Researcher: A phenylalanine closes a helical stretch rich in leucine and isoleucine on our target, a SpoIIAA-like protein from Flavobacteriaceae. We are comparing variants of a 64-residue minibinder against that site.

The target sequence is: MGFVKDSSFYHDAIQILEYPWGDYYMFSTYIVSEIKEGVVYTWDDHAAPVVKELSELYDQKGENLVLIANRVHSYSVKPSDWIKFFKSEYKLKGYAIVTYSRKGFITSLIEKLFMRSTFQSFDNLEEAIAWAKEVTNTTESKSNGKSA

The starting binder is: DAEEFYRELSSNKLLKDGIKFVKARYNKKTDKHEFFIREIDTGHLYKLSVDPEGFFQFDDYVEQ

Here is the predicted structure of the unmutated complex.
Amino acid sequence: MGFVKDSSFYHDAIQILEYPWGDYYMFSTYIVSEIKEGVVYTWDDHAAPVVKELSELYDQKGENLVLIANRVHSYSVKPSDWIKFFKSEYKLKGYAIVTYSRKGFITSLIEKLFMRSTFQSFDNLEEAIAWAKEVTNTTESKSNGKSA
Amino acid sequence: DAEEFYRELSSNKLLKDGIKFVKARYNKKTDKHEFFIREIDTGHLYKLSVDPEGFFQFDDYVEQ
Repeated sequence: MGFVKDSSFYHDAIQILEYPWGDYYMFSTYIVSEIKEGVVYTWDDHAAPVVKELSELYDQKGENLVLIANRVHSYSVKPSDWIKFFKSEYKLKGYAIVTYSRKGFITSLIEKLFMRSTFQSFDNLEEAIAWAKEVTNTTESKSNGKSA
Repeated sequence: DAEEFYRELSSNKLLKDGIKFVKARYNKKTDKHEFFIREIDTGHLYKLSVDPEGFFQFDDYVEQ
């Protein structure tokens, strides 16, 4: 039940971006990332190129999108690079991490300490997707973020 | 970096999630800063080893 390709959500994906370090499944209001085993994930080498391509494909800077990191493989993230991401022009509405072990869950809580945006941890993809849809589905969001 | 990890962990921001900060130390043999946290419900102790570049490893730790 871990991978998107093995889930019912696979058929809802608009497009799949395949990079040497992992795959990104594009949906209407959320993106599911699956990074390969053993990758040392950094802003400069991995995230920045993806953010550029996603900004072009969605025609936005992430403001109506949630990123779901589906951590079916073990890989390393440099926590200080989250700071670089939050200082960039790319402004995700929310960030979710899906983990499948107790150590993975606690790791995500540690990473949460360095997050400045809406952040949530899950143990299954279905709940993360439901949360992502809720985060992006407000009255203001459906009306393109306008408020009276 | 290790100072940032110390600040965030020692403030016990994760206490609401059932994780409590225990201690920190520098391991001269590995040249890594080690941070110890405990899961309150189980009593399990975990060790977070942080290298100079800020990458970390997370393992169970059996306290003697």

Modeller: Every structure and outcome here is computed, and none is measured. The binder's first helix and the following loop cover target L109, L113 and F114. Its strands meet target R102, K103, I106 and I110, and the fourth also reaches target K78 and P79.

Researcher: The first candidate mutates the binder with I37→A and E53→I. Does binding rise?

Modeller: No, predicted binding falls. Binder I37, on strand 2, grazes target I106 and I110, while loop residue E53 has no stable partner. Alanine may leave a cavity, but the candidate cannot be placed reliably, and either mutation could be responsible.

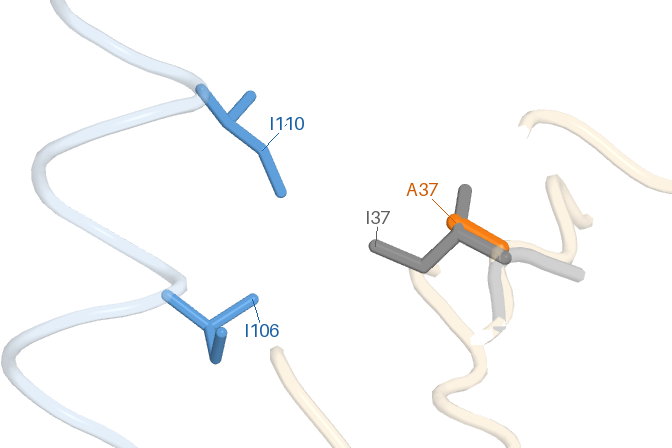
I37→A near target I106 and I110, with the old side chain gray, the new one orange and target residues blue. Here and below, any dashes link polar atoms that lie close in one sampled model; the discussion ignores those that don't recur across predictions.

Researcher: Are L14→V and E53→Y expected to enhance affinity or reduce it?

Modeller: They are expected to reduce it sharply. Binder L14 rests on target L109 and L113 from a loop, and the shorter valine may not reach them. With no dependable pose and position 53 also changed, that remains a guess.

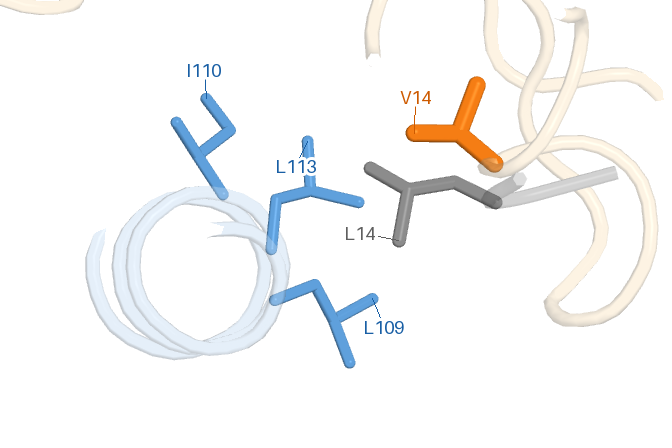
L14→V beside target L109, I110 and L113.

Researcher: Is F58→L deleterious to binding?

Modeller: No, it is predicted to be advantageous, and this becomes the best design so far. On strand 4, leucine keeps target K103 and I106 but gives up I110, while binder F56 gains target E111. A smaller hydrophobic side chain may let the strand settle more comfortably against the helix.

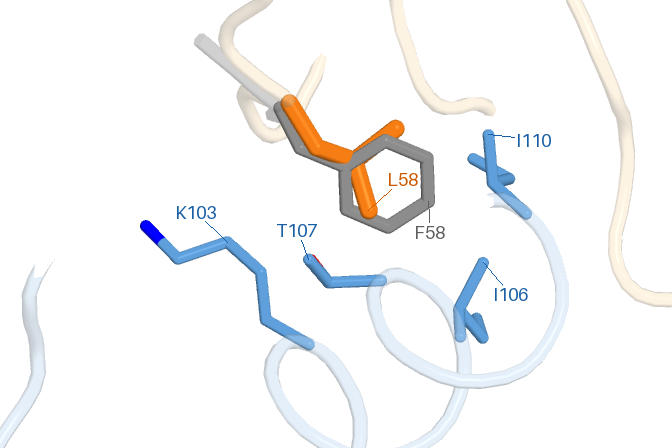
F58→L among target K103, I106, T107 and I110.

Researcher: With L58 carried forward, does binding rise after D17→Y?

Modeller: No, it stays about flat in the prediction, so D17 remains. Both side chains touch target L109 from the binder's loop. Tyrosine adds a hydrogen bond to target K112, which apparently earns little.

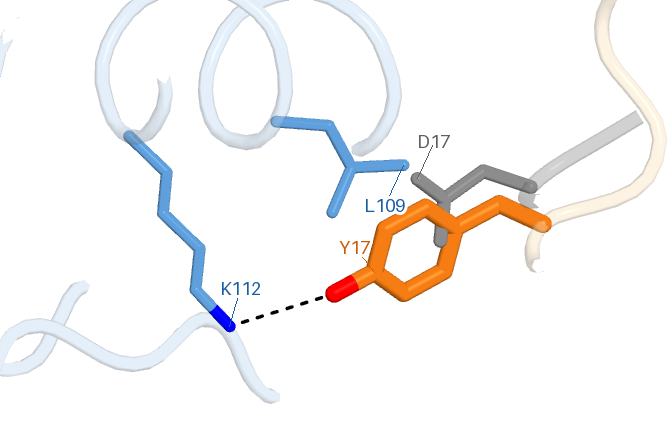
D17→Y beside target L109 and K112.

Researcher: Should E4→W with E39→D enhance or reduce affinity?

Modeller: The pair is expected to do neither and is left out. On helix 1, tryptophan turns a glancing contact with target F114 into packing against L113 and F114, but binder E8 loses F114. On strand 2, aspartate keeps the salt bridge to target R102 without glutamate's packing. The gains and losses may cancel.

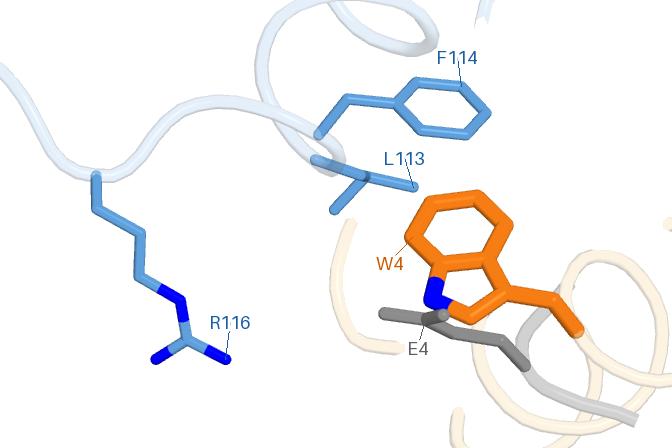
E4→W near target L113, F114 and R116.

Researcher: Are H44→Y and L58→S deleterious?

Modeller: Yes, they are predicted to be. On strand 3, position 44 loses its faint contact with target R102. The binder shifts, and S58 leaves target K103 and I106 for R71 and Y75, with backbone hydrogen bonds involving Y75 and T107. Binder F56 also loses target E111. Contacts form elsewhere, but they may not repay the lost leucine packing, although the two mutations are not separated.

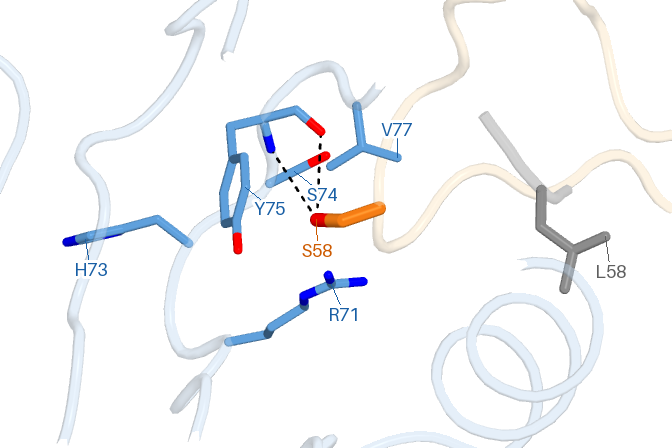
L58→S near target R71, Y75 and V77.

Researcher: Does binding rise after E8→L?

Modeller: No, computed binding is essentially level, and the best design so far stands. On helix 1, glutamate touches target F114, whereas leucine covers L113 too, and binder Y46 gains target K103. Leucine suits that greasy patch chemically, yet brings no clear benefit here.

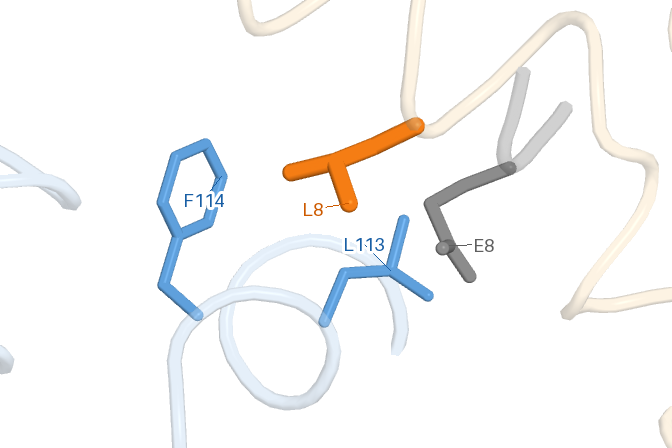
E8→L beside target L113 and F114.

Researcher: Is F55→W affinity-enhancing or affinity-reducing?

Modeller: It is expected to be neither, so F55 stays. This strand 4 phenylalanine lies against target V40, K78 and P79. Tryptophan keeps the first two and spreads over target T42, S76 and V77, but releases P79, perhaps just trading one surface for another.

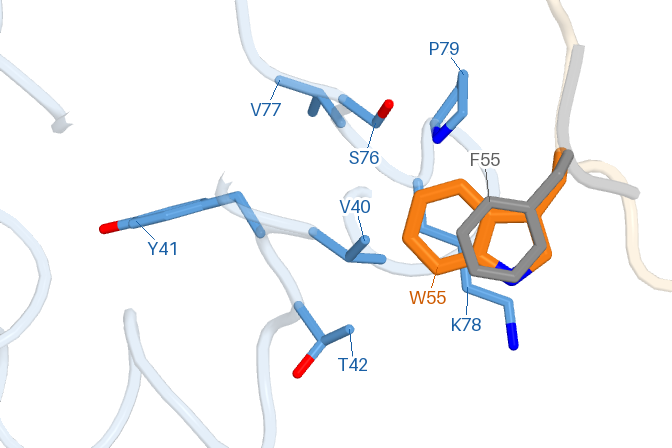
F55→W among target V40, T42, S76, V77, K78 and P79.

Researcher: Do E8→Q and E53→Q harm binding?

Modeller: No, they are modelled as neutral, and neither is kept. Binder position 8 swaps target F114 for L113, and position 53 brushes target K78 instead of S80. Removing these two negative charges seems to matter little overall.

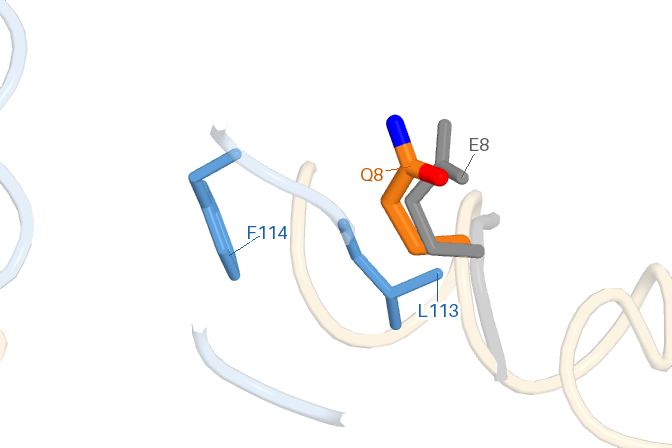
E8→Q near target L113 and F114.

Researcher: Does binding rise when E8→L is combined with F56→M?

Modeller: Yes, predicted binding rises, and both join the best design so far. Binder L8 again covers target L113 and F114. On strand 4, M56 retains target P79, I110 and E111, drops T107, and makes a backbone-to-backbone hydrogen bond with target V77. Binder F5, Y46 and F55 gain target P79, K103 and T42, respectively. Since E8→L alone is neutral, F56→M makes the difference, at least alongside L8. Flexible methionine may let the backbones approach more closely.

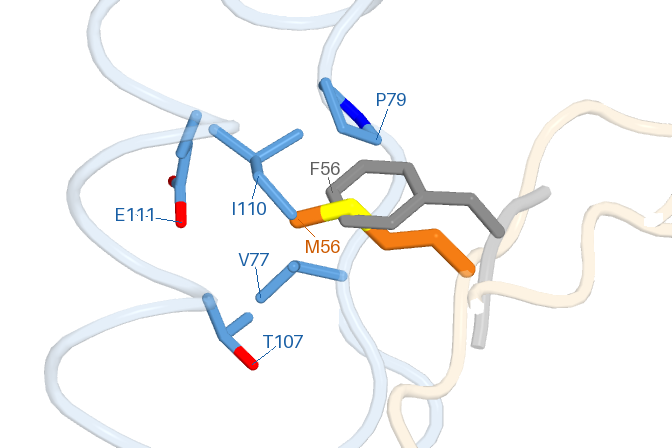
F56→M among target V77, P79, T107, I110 and E111.

Researcher: On that design, would I37→V with L58→S enhance or reduce affinity?

Modeller: A large reduction is expected. Binder V37 only skims target I106 and no longer reaches I110. Binder S58 again abandons target K103 and I106 for R71, Y75 and T107, and binder M56 loses target E111. Both serine candidates fare badly, which suggests that hydrogen bonds replace hydrophobic packing poorly here, though each carries a second mutation.

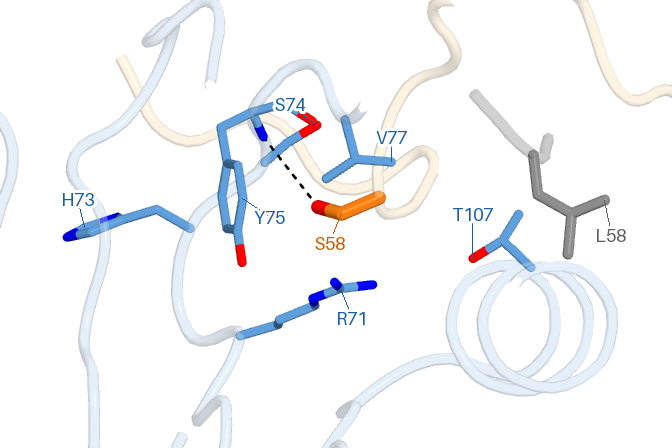
L58→S near target R71, Y75 and T107.

Researcher: Is D17→Y deleterious now that L8 and M56 are present?

Modeller: No, it is again predicted to be neutral and is not adopted. Tyrosine leans on target L109 as aspartate does, this time without the hydrogen bond to K112.

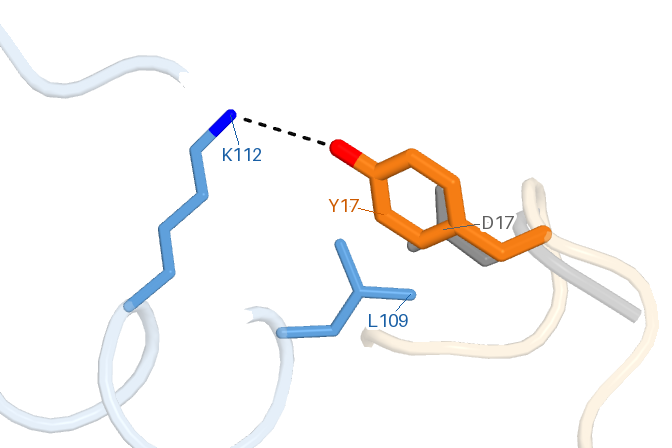
D17→Y next to target L109 and K112.

Researcher: Does binding rise after L9→M and D17→R?

Modeller: No, it falls in the prediction. Binder position 9, on helix 1, still meets target I110, and position 17 still meets target L109. However, binder E4, F5 and F55 lose target F114, P79 and T42, respectively. Methionine might nudge the helix, or arginine might be unwelcome near target K112, but the contacts do not settle it.

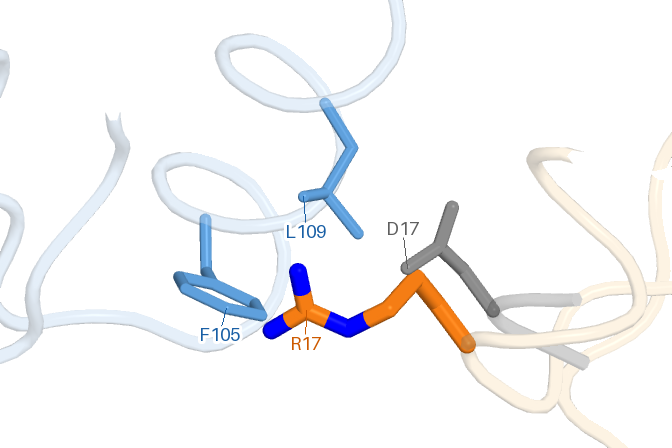
D17→R beside target F105 and L109.

Researcher: Which way should L8→F with L58→Q move affinity?

Modeller: They are expected to reduce it greatly. The leucines they replace cover target L113 and F114 from position 8, and target K103 and I106 from position 58. No trustworthy arrangement emerges for the candidate, so crowding by the ring and a polar amide in a hydrophobic spot are only possibilities.

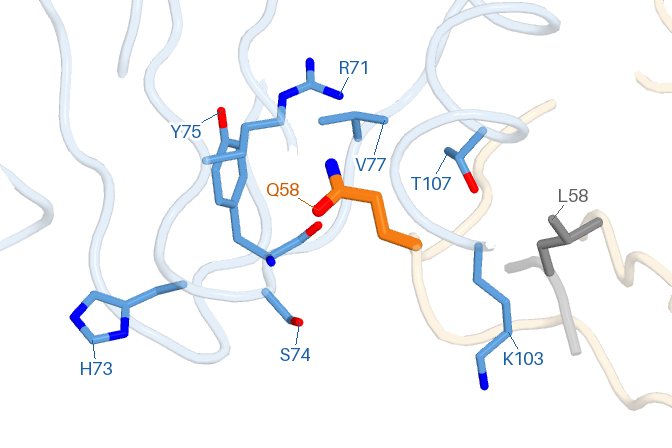
L58→Q near target R71, Y75, K103 and T107.

Researcher: Is L58→Q deleterious when paired with E39→D instead?

Modeller: Yes, severely so in the prediction. Beforehand, binder E39 forms a salt bridge with target R102 and binder L58 sits against target K103 and I106. Afterwards, the binder's placement is uncertain. Glutamine is the likelier cause, since both candidates containing it fare much worse, while E39→D also appears in a neutral one.

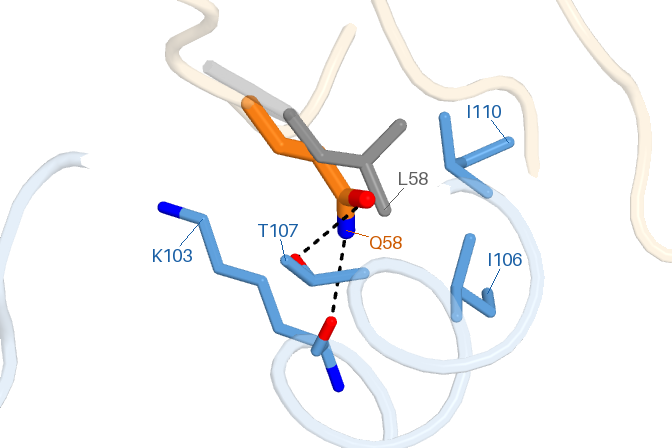
L58→Q among target K103, I106, T107 and I110.

Researcher: Does binding rise after E4→L and I37→L?

Modeller: Yes, computed binding rises, and both enter the best design so far. Binder L4 meets target F114 as glutamate does, but offers the ring an uncharged surface. Binder L37 sits properly against target I110, where isoleucine only grazes I106 and I110. Either or both could supply the gain.

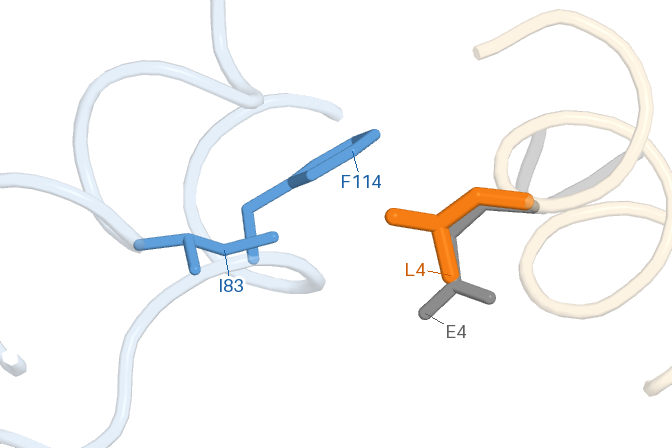
E4→L near target I83 and F114.

Researcher: From there, are E53→K and L58→F enhancing or reducing?

Modeller: They are expected to be strongly reducing. Binder K53 turns a light touch on target K78 into a backbone hydrogen bond. Binder F58 regains target I110, but binder M56 loses it, and binder F55 loses target S76. The salt bridge to target K103 passes from binder D60 to D59. The ring may displace strand 4, consistent with the earlier preference for leucine, though lysine beside target K78 could also cost something.

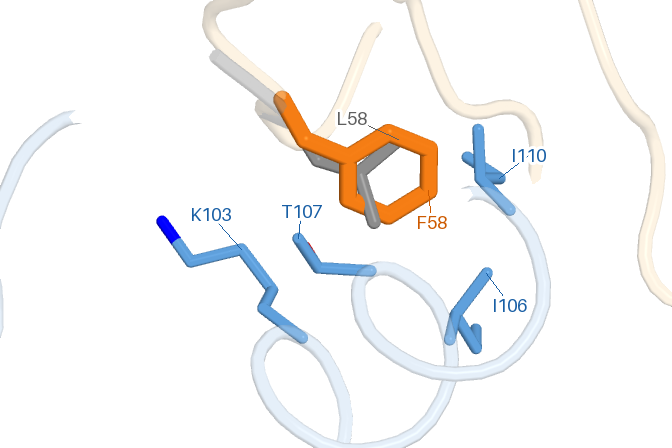
L58→F among target K103, I106, T107 and I110.

Researcher: Is Y46→H deleterious?

Modeller: Yes, it is predicted to weaken binding. On strand 3, tyrosine spans target K103 and I106, while histidine reaches only I106. Binder E39 picks up target I106, but binder D60 loses its salt bridge with target K103. The larger ring may help hold that lysine in place.

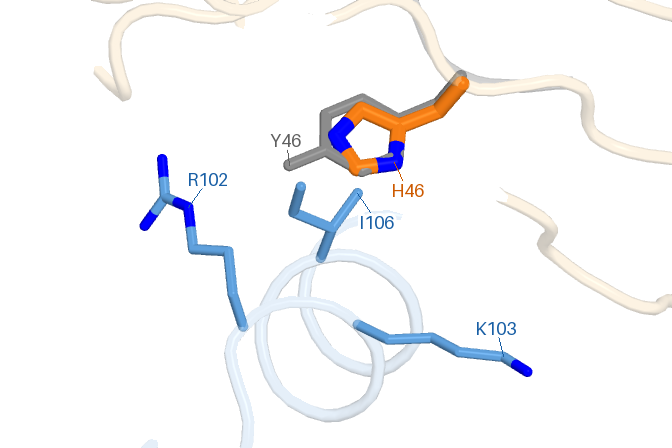
Y46→H beside target R102, K103 and I106.

Researcher: Which design ranks best overall?

Modeller: The one carrying E4→L, E8→L, I37→L, F56→M and F58→L. Its predicted binding is far better than the start's, and its interface is modelled with confidence.

Its sequence is: DAELFYRLLSSNKLLKDGIKFVKARYNKKTDKHEFFLREIDTGHLYKLSVDPEGFMQLDDYVEQ

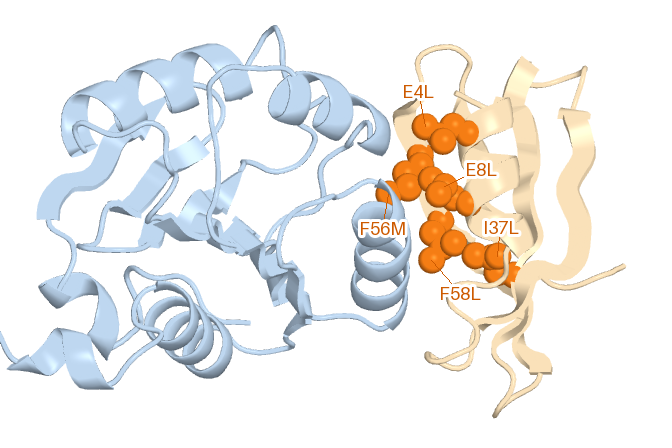
The whole final complex, with the target pale blue, the binder pale orange and side chains that differ from the start as orange spheres.

Researcher: What does this target want from a binder?

Modeller: The predictions favor hydrophobic cover along the target helix. Binder L4, F5, L8 and L14 share target L109, L113 and F114, while binder L9, I19, L37 and L48 cover target I106 and I110. On strand 4, they favor leucine at 58 and methionine at 56, whose backbone pairs with target V77. They also prefer tyrosine to histidine at binder position 46, against target K103 and I106. Acidic binder residues E39 and D60 complement target R102 and K103.

They argue against phenylalanine at binder position 58 and, from paired mutations only, against polar residues there or shorter side chains at 14 and 37. Larger aromatics at 4, 17 and 55 bring no clear predicted gain, so the fit of a side chain appears to count for more than its bulk.